# Designing a minibinder against a DUF559 domain-containing protein

The target is a DUF559 domain-containing protein from Microbacteriaceae.

Target sequence: MVGPVEAWAQCGELLPLDDLVAMADALLGRWSRYPAARMRPPDELEAAVSRRAGCRGVARLREALELARPKVRSPQETALRLIVVRAGLPEPELNGDVFDRAGRWIGMSDLVWRDARFVAEYEGEHHRLDPEQFEKDIRRRERYAEAGWRMVRVTKSDLGAHRPELVTRLKSALGGAAWV

Starting binder sequence: MTAEEFRKIIKEFPDDPDELLRRIRELGKKNSGKELKDAFRELLRSVSISEFDYDEIYVILLAFLFIFLR

Predicted starting complex, target first:
Amino acid sequence: MVGPVEAWAQCGELLPLDDLVAMADALLGRWSRYPAARMRPPDELEAAVSRRAGCRGVARLREALELARPKVRSPQETALRLIVVRAGLPEPELNGDVFDRAGRWIGMSDLVWRDARFVAEYEGEHHRLDPEQFEKDIRRRERYAEAGWRMVRVTKSDLGAHRPELVTRLKSALGGAAWV
Amino acid sequence: MTAEEFRKIIKEFPDDPDELLRRIRELGKKNSGKELKDAFRELLRSVSISEFDYDEIYVILLAFLFIFLR
Repeated sequence: MVGPVEAWAQCGELLPLDDLVAMADALLGRWSRYPAARMRPPDELEAAVSRRAGCRGVARLREALELARPKVRSPQETALRLIVVRAGLPEPELNGDVFDRAGRWIGMSDLVWRDARFVAEYEGEHHRLDPEQFEKDIRRRERYAEAGWRMVRVTKSDLGAHRPELVTRLKSALGGAAWV
Repeated sequence: MTAEEFRKIIKEFPDDPDELLRRIRELGKKNSGKELKDAFRELLRSVSISEFDYDEIYVILLAFLFIFLR
């Protein structure tokens, strides 16, 4: 039976690496509304890649599978994560819970560096346009700051044209020791 | 059919993959299979998957199955 995982594997000759990672993250994660396209066992993806042995794109698929993570909630978070990895920065906890100094939960963030008390989050256009969500986000950011957490908000342009500046900001926030 | 037109079809039908397949089948009556493959390839070259949400990614994968996996 041919399904979404097999389709993903056959896209290996058509899509660049980062797109294959984003699709794999979607299939592994729990957030697609379609049961056939979420929470796929890692062994299923591995088997699909193995069936492509000798085909164009199989090396790219293997690399995509090594990079894929199940706790990613959107393709934009994948893009941000891959920028972080390629910059040589420590791998963050994905969609991690954030706590204040008393151990109380204060939020969840896309990328969390717990030892550095630093988070990075992709800022989607819909969040800026939703007044209720905007107010909740202001309150959450106040709780983070009061608890000593720093946050970088990442826009679509930061993922593209402003990527070098984003990388500089992330390296500054995480310190040079993170690359050594 | 242009990559922009195909992109719009994907964006309009994230909730109903069966309707997407019906629309693609109708386009197959009006276009060669090569024309559909070329339009889909152009879509994939012209955008990043990061421009879609997870439901739209599933629709893209279904469209791939229909167009390329006979």

All structures and outcomes below are computed predictions, and none has been tested by experiment.

## Mutant 1: S48D

Is the S48D mutant predicted to be a poorer binder than the starting sequence?

Result: No, it is predicted to be about equivalent. Binder loop residue S48 hydrogen bonds to target D19, and aspartate trades that bond for a like charge nearby. The contacts do not explain why this costs so little. Only improvements are carried forward, so the starting design remains the parent sequence.

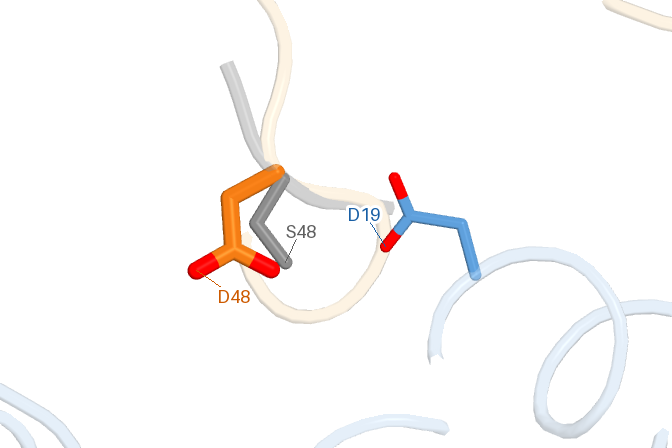
S48D beside target D19, with the old side chain in gray, the new one in orange and the target residue in blue. Throughout, dashed lines are the polar contacts of just the one model drawn; the text follows the consensus of the predictions, so the two can differ.

## Mutant 2: P14E

Can P14E be regarded as beneficial for predicted binding?

Result: No, it is predicted to be detrimental. In binder helix 1, both proline and glutamate make a backbone hydrogen bond to target Y34, though binder I57 loses contact with target A26. The local contacts offer no explanation, but proline's rigidity may help hold the binder in shape.

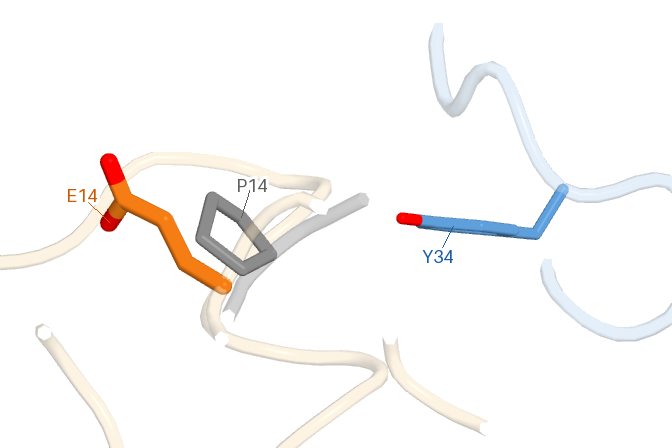
P14E beside target Y34.

## Mutant 3: D55L

If D55L is introduced, does predicted binding go down?

Result: Yes, it drops sharply. From binder helix 4, D55 forms a salt bridge with target R33, hydrogen bonds to its backbone, and rests against both it and target Y34. With leucine, the binder cannot be placed reliably. A hydrocarbon side chain supplies neither polar interaction, which suggests that these help anchor the complex.

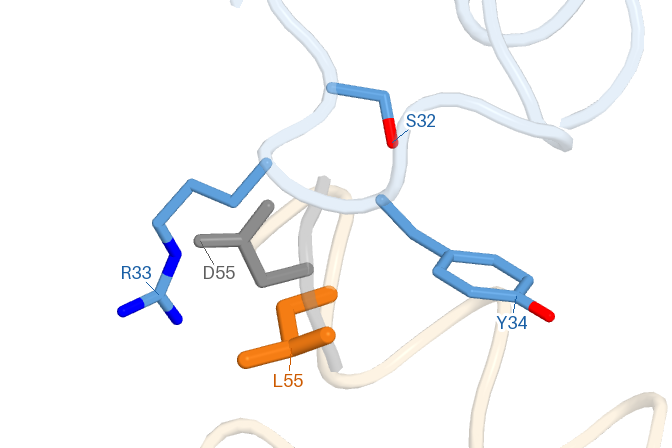
D55L with target S32, R33 and Y34.

## Mutant 4: L61I

Is the L61I mutant expected to bind more poorly than the parent sequence?

Result: Yes, it is expected to bind far more poorly. L61, in binder helix 4, nestles among the hydrophobic target residues P4, A7, W8, M23 and L27. Isoleucine reaches only P4 and M23, and binder Y54, I57 and Y58 also lose contacts. Branching nearer the backbone probably fits this pocket badly and unsettles the helix.

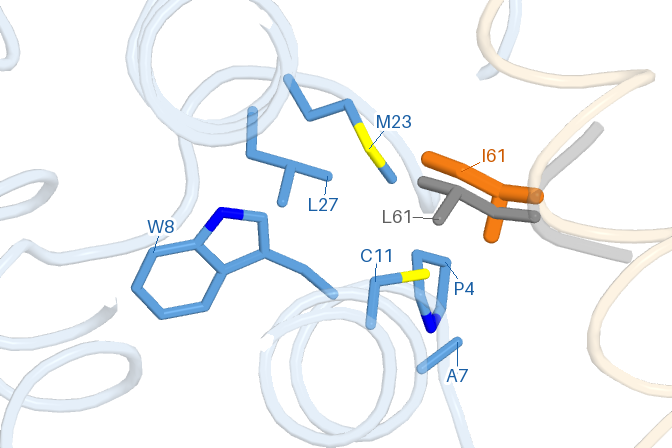
L61I among target P4, A7, W8, C11, M23 and L27.

## Mutant 5: R41N

Does R41N benefit modelled engagement of the target?

Result: No, it makes little difference. Arginine and asparagine alike only graze target L14 from binder helix 3. A salt bridge appears between binder E51 and target K156, without an overall gain.

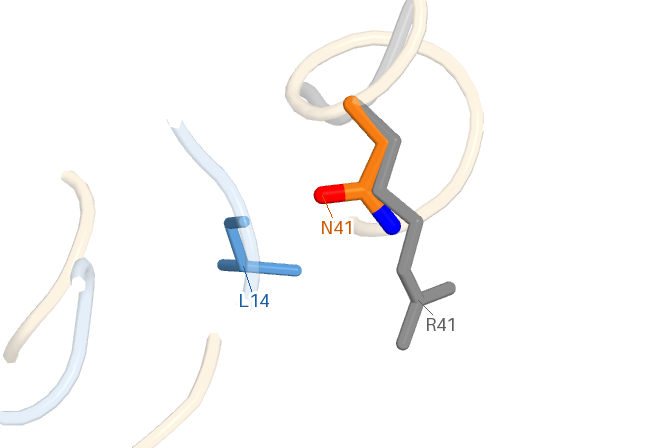
R41N near target L14.

## Mutant 6: S50A, Y58F, F64L and L65A

If S50A, Y58F, F64L and L65A are introduced together, does predicted binding fall?

Result: Yes, it falls. Binder A50 in the loop and F58 in helix 4 keep their predecessors' contacts. Further along that helix, F64 covers target A7, Q10, C11 and L14, whereas leucine meets only C11. Binder A65 keeps target V2 but loses G3 and A7. Thinner packing may be responsible, though no mutation is isolated.

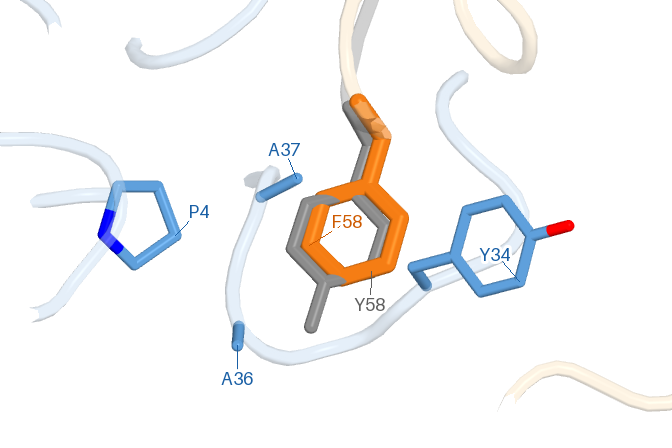
Y58F with target P4, Y34, A36 and A37.

## Mutant 7: L44I

Is the L44I mutant predicted to be a weaker binder than the parent sequence?

Result: No, the prediction is much the same. In binder helix 3, isoleucine keeps leucine's contact with target L15 and adds target L14, while binder L65 loses target G3. This site seems less particular about side-chain shape than binder position 61.

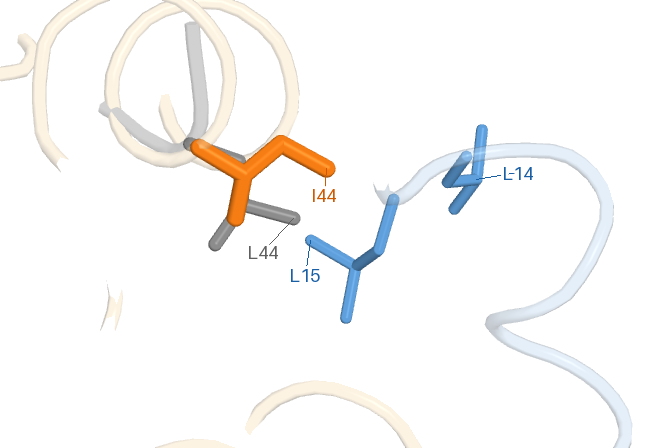
L44I beside target L14 and L15.

## Mutant 8: L61Y

Can L61Y be considered helpful for computed binding?

Result: No, it is detrimental. Tyrosine retains target P4, W8, M23 and L27 and adds a hydrogen bond to the M23 backbone. However, it loses target A7, and binder I57 loses target A26. The new bond apparently cannot compensate for putting a bulky ring in a pocket suited to leucine.

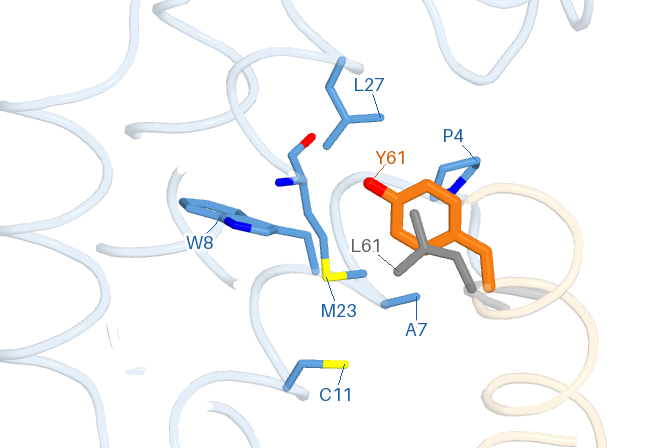
L61Y among target P4, A7, W8, C11, M23 and L27.

## Mutant 9: D15E, S50Q, F52I and I57V

Does predicted binding go down with D15E, S50Q, F52I and I57V?

Result: Yes, it drops steeply. Binder E15 preserves the salt bridge from helix 1 to target R33. In the binder loop, Q50 exchanges target P75 for A79, and I52 gains a backbone hydrogen bond to target Q76. In helix 4, the smaller V57 keeps target M23 but loses A26 and P75. Binder S48 and I49 also stop hydrogen bonding to target D19. The loop may be seated less well, but no single mutation can be blamed.

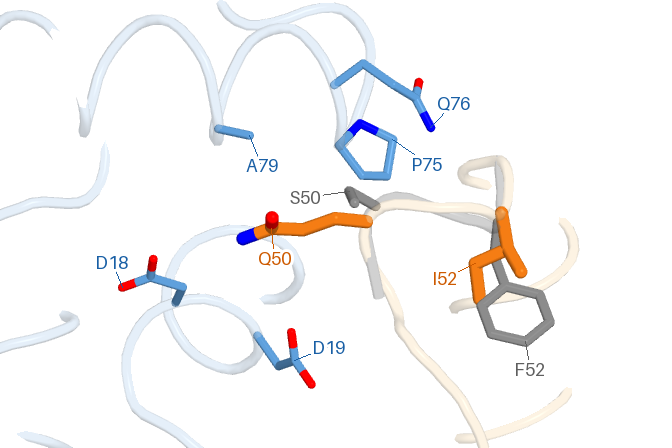
S50Q and F52I with target D18, D19, P75, Q76 and A79.

## Mutant 10: I49V, Y58F, L61G and L69R

Is the mutant carrying I49V, Y58F, L61G and L69R a poorer predicted binder than the parent sequence?

Result: Yes, far poorer. The binder shifts position, and its V49 loses target D19 and M23. Binder F58 leaves target Y34 and A37 for M23, G61 vacates the hydrophobic pocket, and R69 only brushes target Q10, where leucine had packed. Glycine plausibly both empties the pocket and loosens helix 4, although the other mutations may contribute.

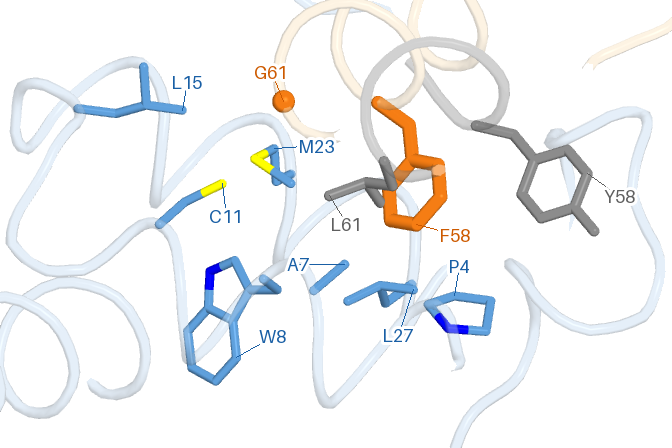
Y58F and L61G with target P4, A7, W8, C11, L15, M23 and L27.

## Mutant 11: P17A, G28R, V47N and Y54H

Are P17A, G28R, V47N and Y54H together beneficial for predicted binding?

Result: No, they are detrimental. In binder helix 2, A17 still touches target Y34, while position 28 stays clear of the target. Loop position 47 loses its faint contact with target D19. In helix 4, H54 keeps most of tyrosine's packing but loses target W31 and the hydrogen bonds to the target backbone at V72 and S74. The cause could lie in these contacts or within the binder's own fold.

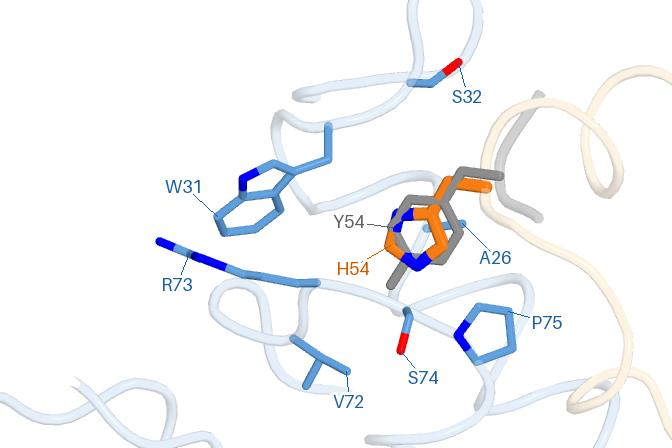
Y54H with target A26, W31, S32 and V72 through P75.

## Mutant 12: Y54I

If Y54I is introduced, does modelled binding decline?

Result: No, it holds steady. Isoleucine keeps target A26, W31 and S32 but gives up tyrosine's contacts along target V72 through P75, so those hydrogen bonds appear dispensable. New contacts may compensate: binder I49 meets target P75, and binder F52 makes a backbone hydrogen bond to target Q76.

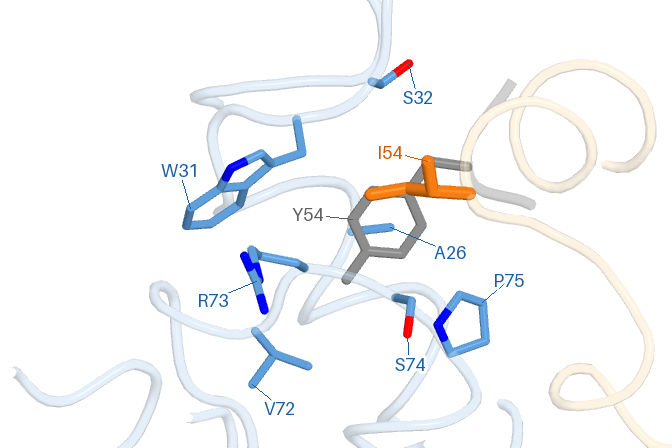
Y54I with target A26, W31, S32 and V72 through P75.

## Mutant 13: R41Q

Is the R41Q mutant expected to bind less well than the parent sequence?

Result: No, it is expected to bind about equally. Glutamine, like arginine and asparagine, merely skims target L14. A positive charge at binder position 41 seems unnecessary in this parent sequence.

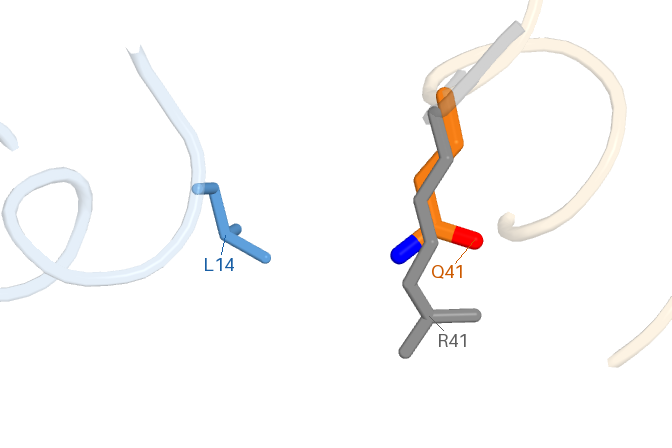
R41Q near target L14.

## Mutant 14: F52M, D55E, Y58F and F64W

Can F52M, D55E, Y58F and F64W be regarded as a gain for predicted binding?

Result: No, they are a loss. Binder M52 adds a backbone hydrogen bond to target Q76, and W64 keeps its packing while hydrogen bonding to target Q10. Against that, binder F58 loses target P4, and E55 forms neither the salt bridge nor the hydrogen bond with target R33. Glutamate may be too long for that geometry, though its effect is not isolated.

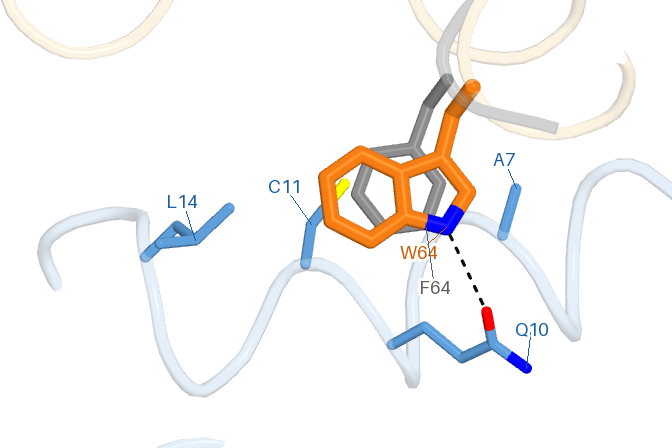
F64W with target A7, Q10, C11 and L14.

## Mutant 15: E51D

If E51D is introduced, does predicted binding go down?

Result: No, it goes up. Binder loop residue E51 only grazes target Q76, whereas D51 forms a salt bridge with target K156. Binder P14 also gains a backbone hydrogen bond to target R33, while binder S48 and I57 lose target D19 and A26, respectively. Glutamate reaches K156 in mutants 5 and 7 without benefit, so the bridge alone is an incomplete explanation. The shorter aspartate may sacrifice less flexibility to form it. This mutant becomes the parent sequence.

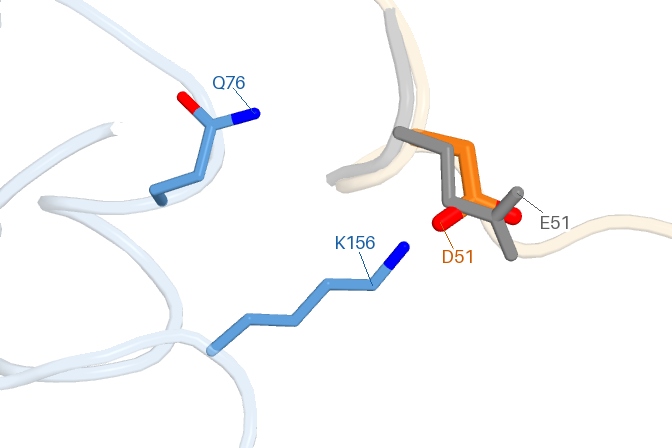
E51D with target Q76 and K156.

## Mutant 16: I49M

Is the I49M mutant predicted to be a poorer binder than the new parent sequence?

Result: No, it is predicted to be comparable. Methionine preserves the binder loop's backbone hydrogen bond to target D19 and lies against target D19, A22 and M23, just as isoleucine does. Either hydrophobic side chain seems to serve.

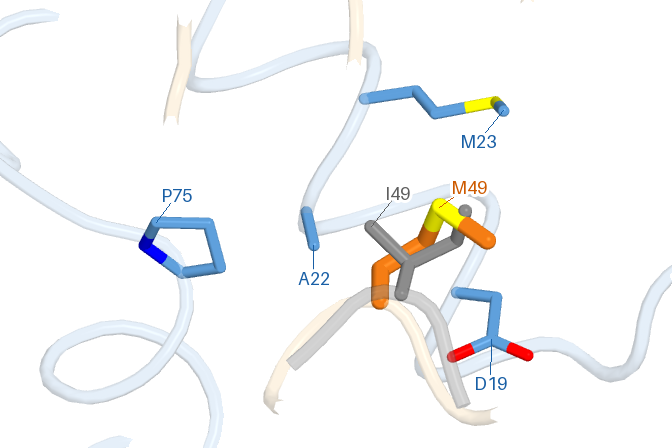
I49M with target D19, A22, M23 and P75.

## Mutant 17: D16N, R41K, Y54H and F64V

Are D16N, R41K, Y54H and F64V together beneficial for modelled engagement of the target?

Result: Yes, they are beneficial. Binder loop position 16 remains off the interface, and K41 contacts target L14 as arginine does in the parent sequence. Binder H54 again loses target W31 and tyrosine's hydrogen bonds, while V64 keeps target A7, Q10 and C11 but releases L14.

The gains lie elsewhere: binder R45 hydrogen bonds to the backbone of target L14, F52 makes a backbone hydrogen bond to target Q76, and I57 meets target M23. Meanwhile, binder P14 and D15 lose their polar contacts around target R33 and Y34. The binder may settle more favorably overall, but no mutation can take sole credit. All four are carried into the parent sequence.

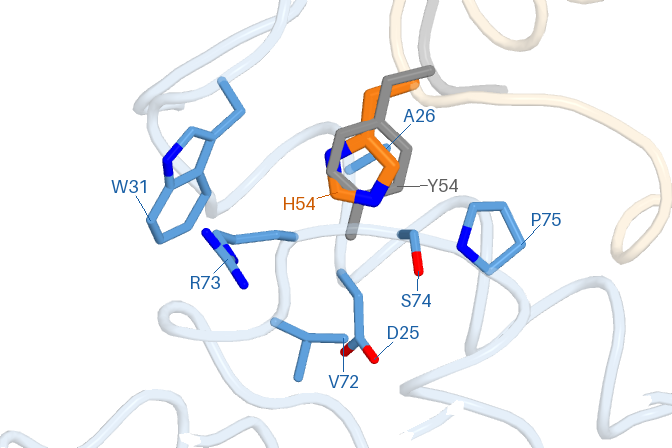
Y54H with target D25, A26, W31 and V72 through P75.

## Mutant 18: F52Y, L61F, V64L and L69I

If F52Y, L61F, V64L and L69I are introduced, does predicted binding go down?

Result: Yes, by a wide margin. In the parent sequence, F52 bonds to target Q76, L61 fills the hydrophobic pocket, V64 covers target A7, Q10 and C11, and L69 touches target V2, E6 and A7. The mutant yields no trustworthy complex, so its contacts cannot be compared. Crowding by F61 would fit the earlier sensitivity of that position, but this remains an inference.

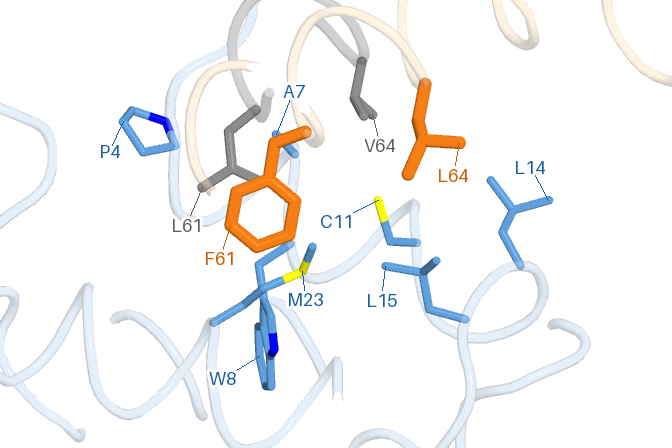
L61F and V64L with target P4, A7, W8, C11, L14, L15 and M23.

## What the target wants from a binder

The best design is mutant 17, which carries D16N, R41K, E51D, Y54H and F64V. It is predicted to bind far better than the start, with a confidently modelled interface.

Final binder sequence: MTAEEFRKIIKEFPDNPDELLRRIRELGKKNSGKELKDAFKELLRSVSISDFDHDEIYVILLAVLFIFLR

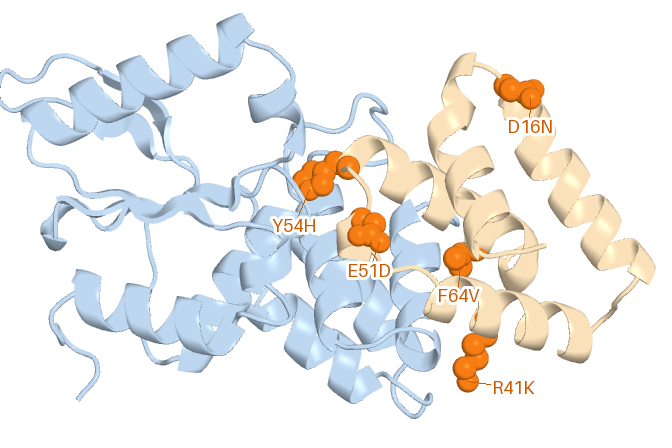
The whole final complex, with the target in pale blue, the binder in pale orange and side chains that differ from the start as orange spheres.

The predictions favor an interface carried by binder helix 4 and the loop before it. Their clearest preferences are L61 in the pocket formed by target P4, A7, W8, M23 and L27, D55 against target R33, and D51 near target K156. They also favor proline over glutamate at binder position 14.

Around these anchors, the favored design keeps hydrophobic cover: binder I49 and I57 on target M23, Y58 on target P4, Y34 and A37, and V64, L65, F68 and L69 along the target's N-terminal stretch. Mutations at binder positions 57, 58, 64, 65 and 69 occur only in combinations, so their individual needs are less certain. There is latitude at binder positions 41, 44, 48 and 49, and at 54, where tyrosine, isoleucine and histidine all contact target A26 and S32.

The predictions disfavor isoleucine or tyrosine at binder position 61 and leucine at 55. Combinations containing L61G, L61F, D55E or Y58F also fare poorly. Against this target, matching a side chain's general chemistry often seems insufficient, because its length and branching matter too.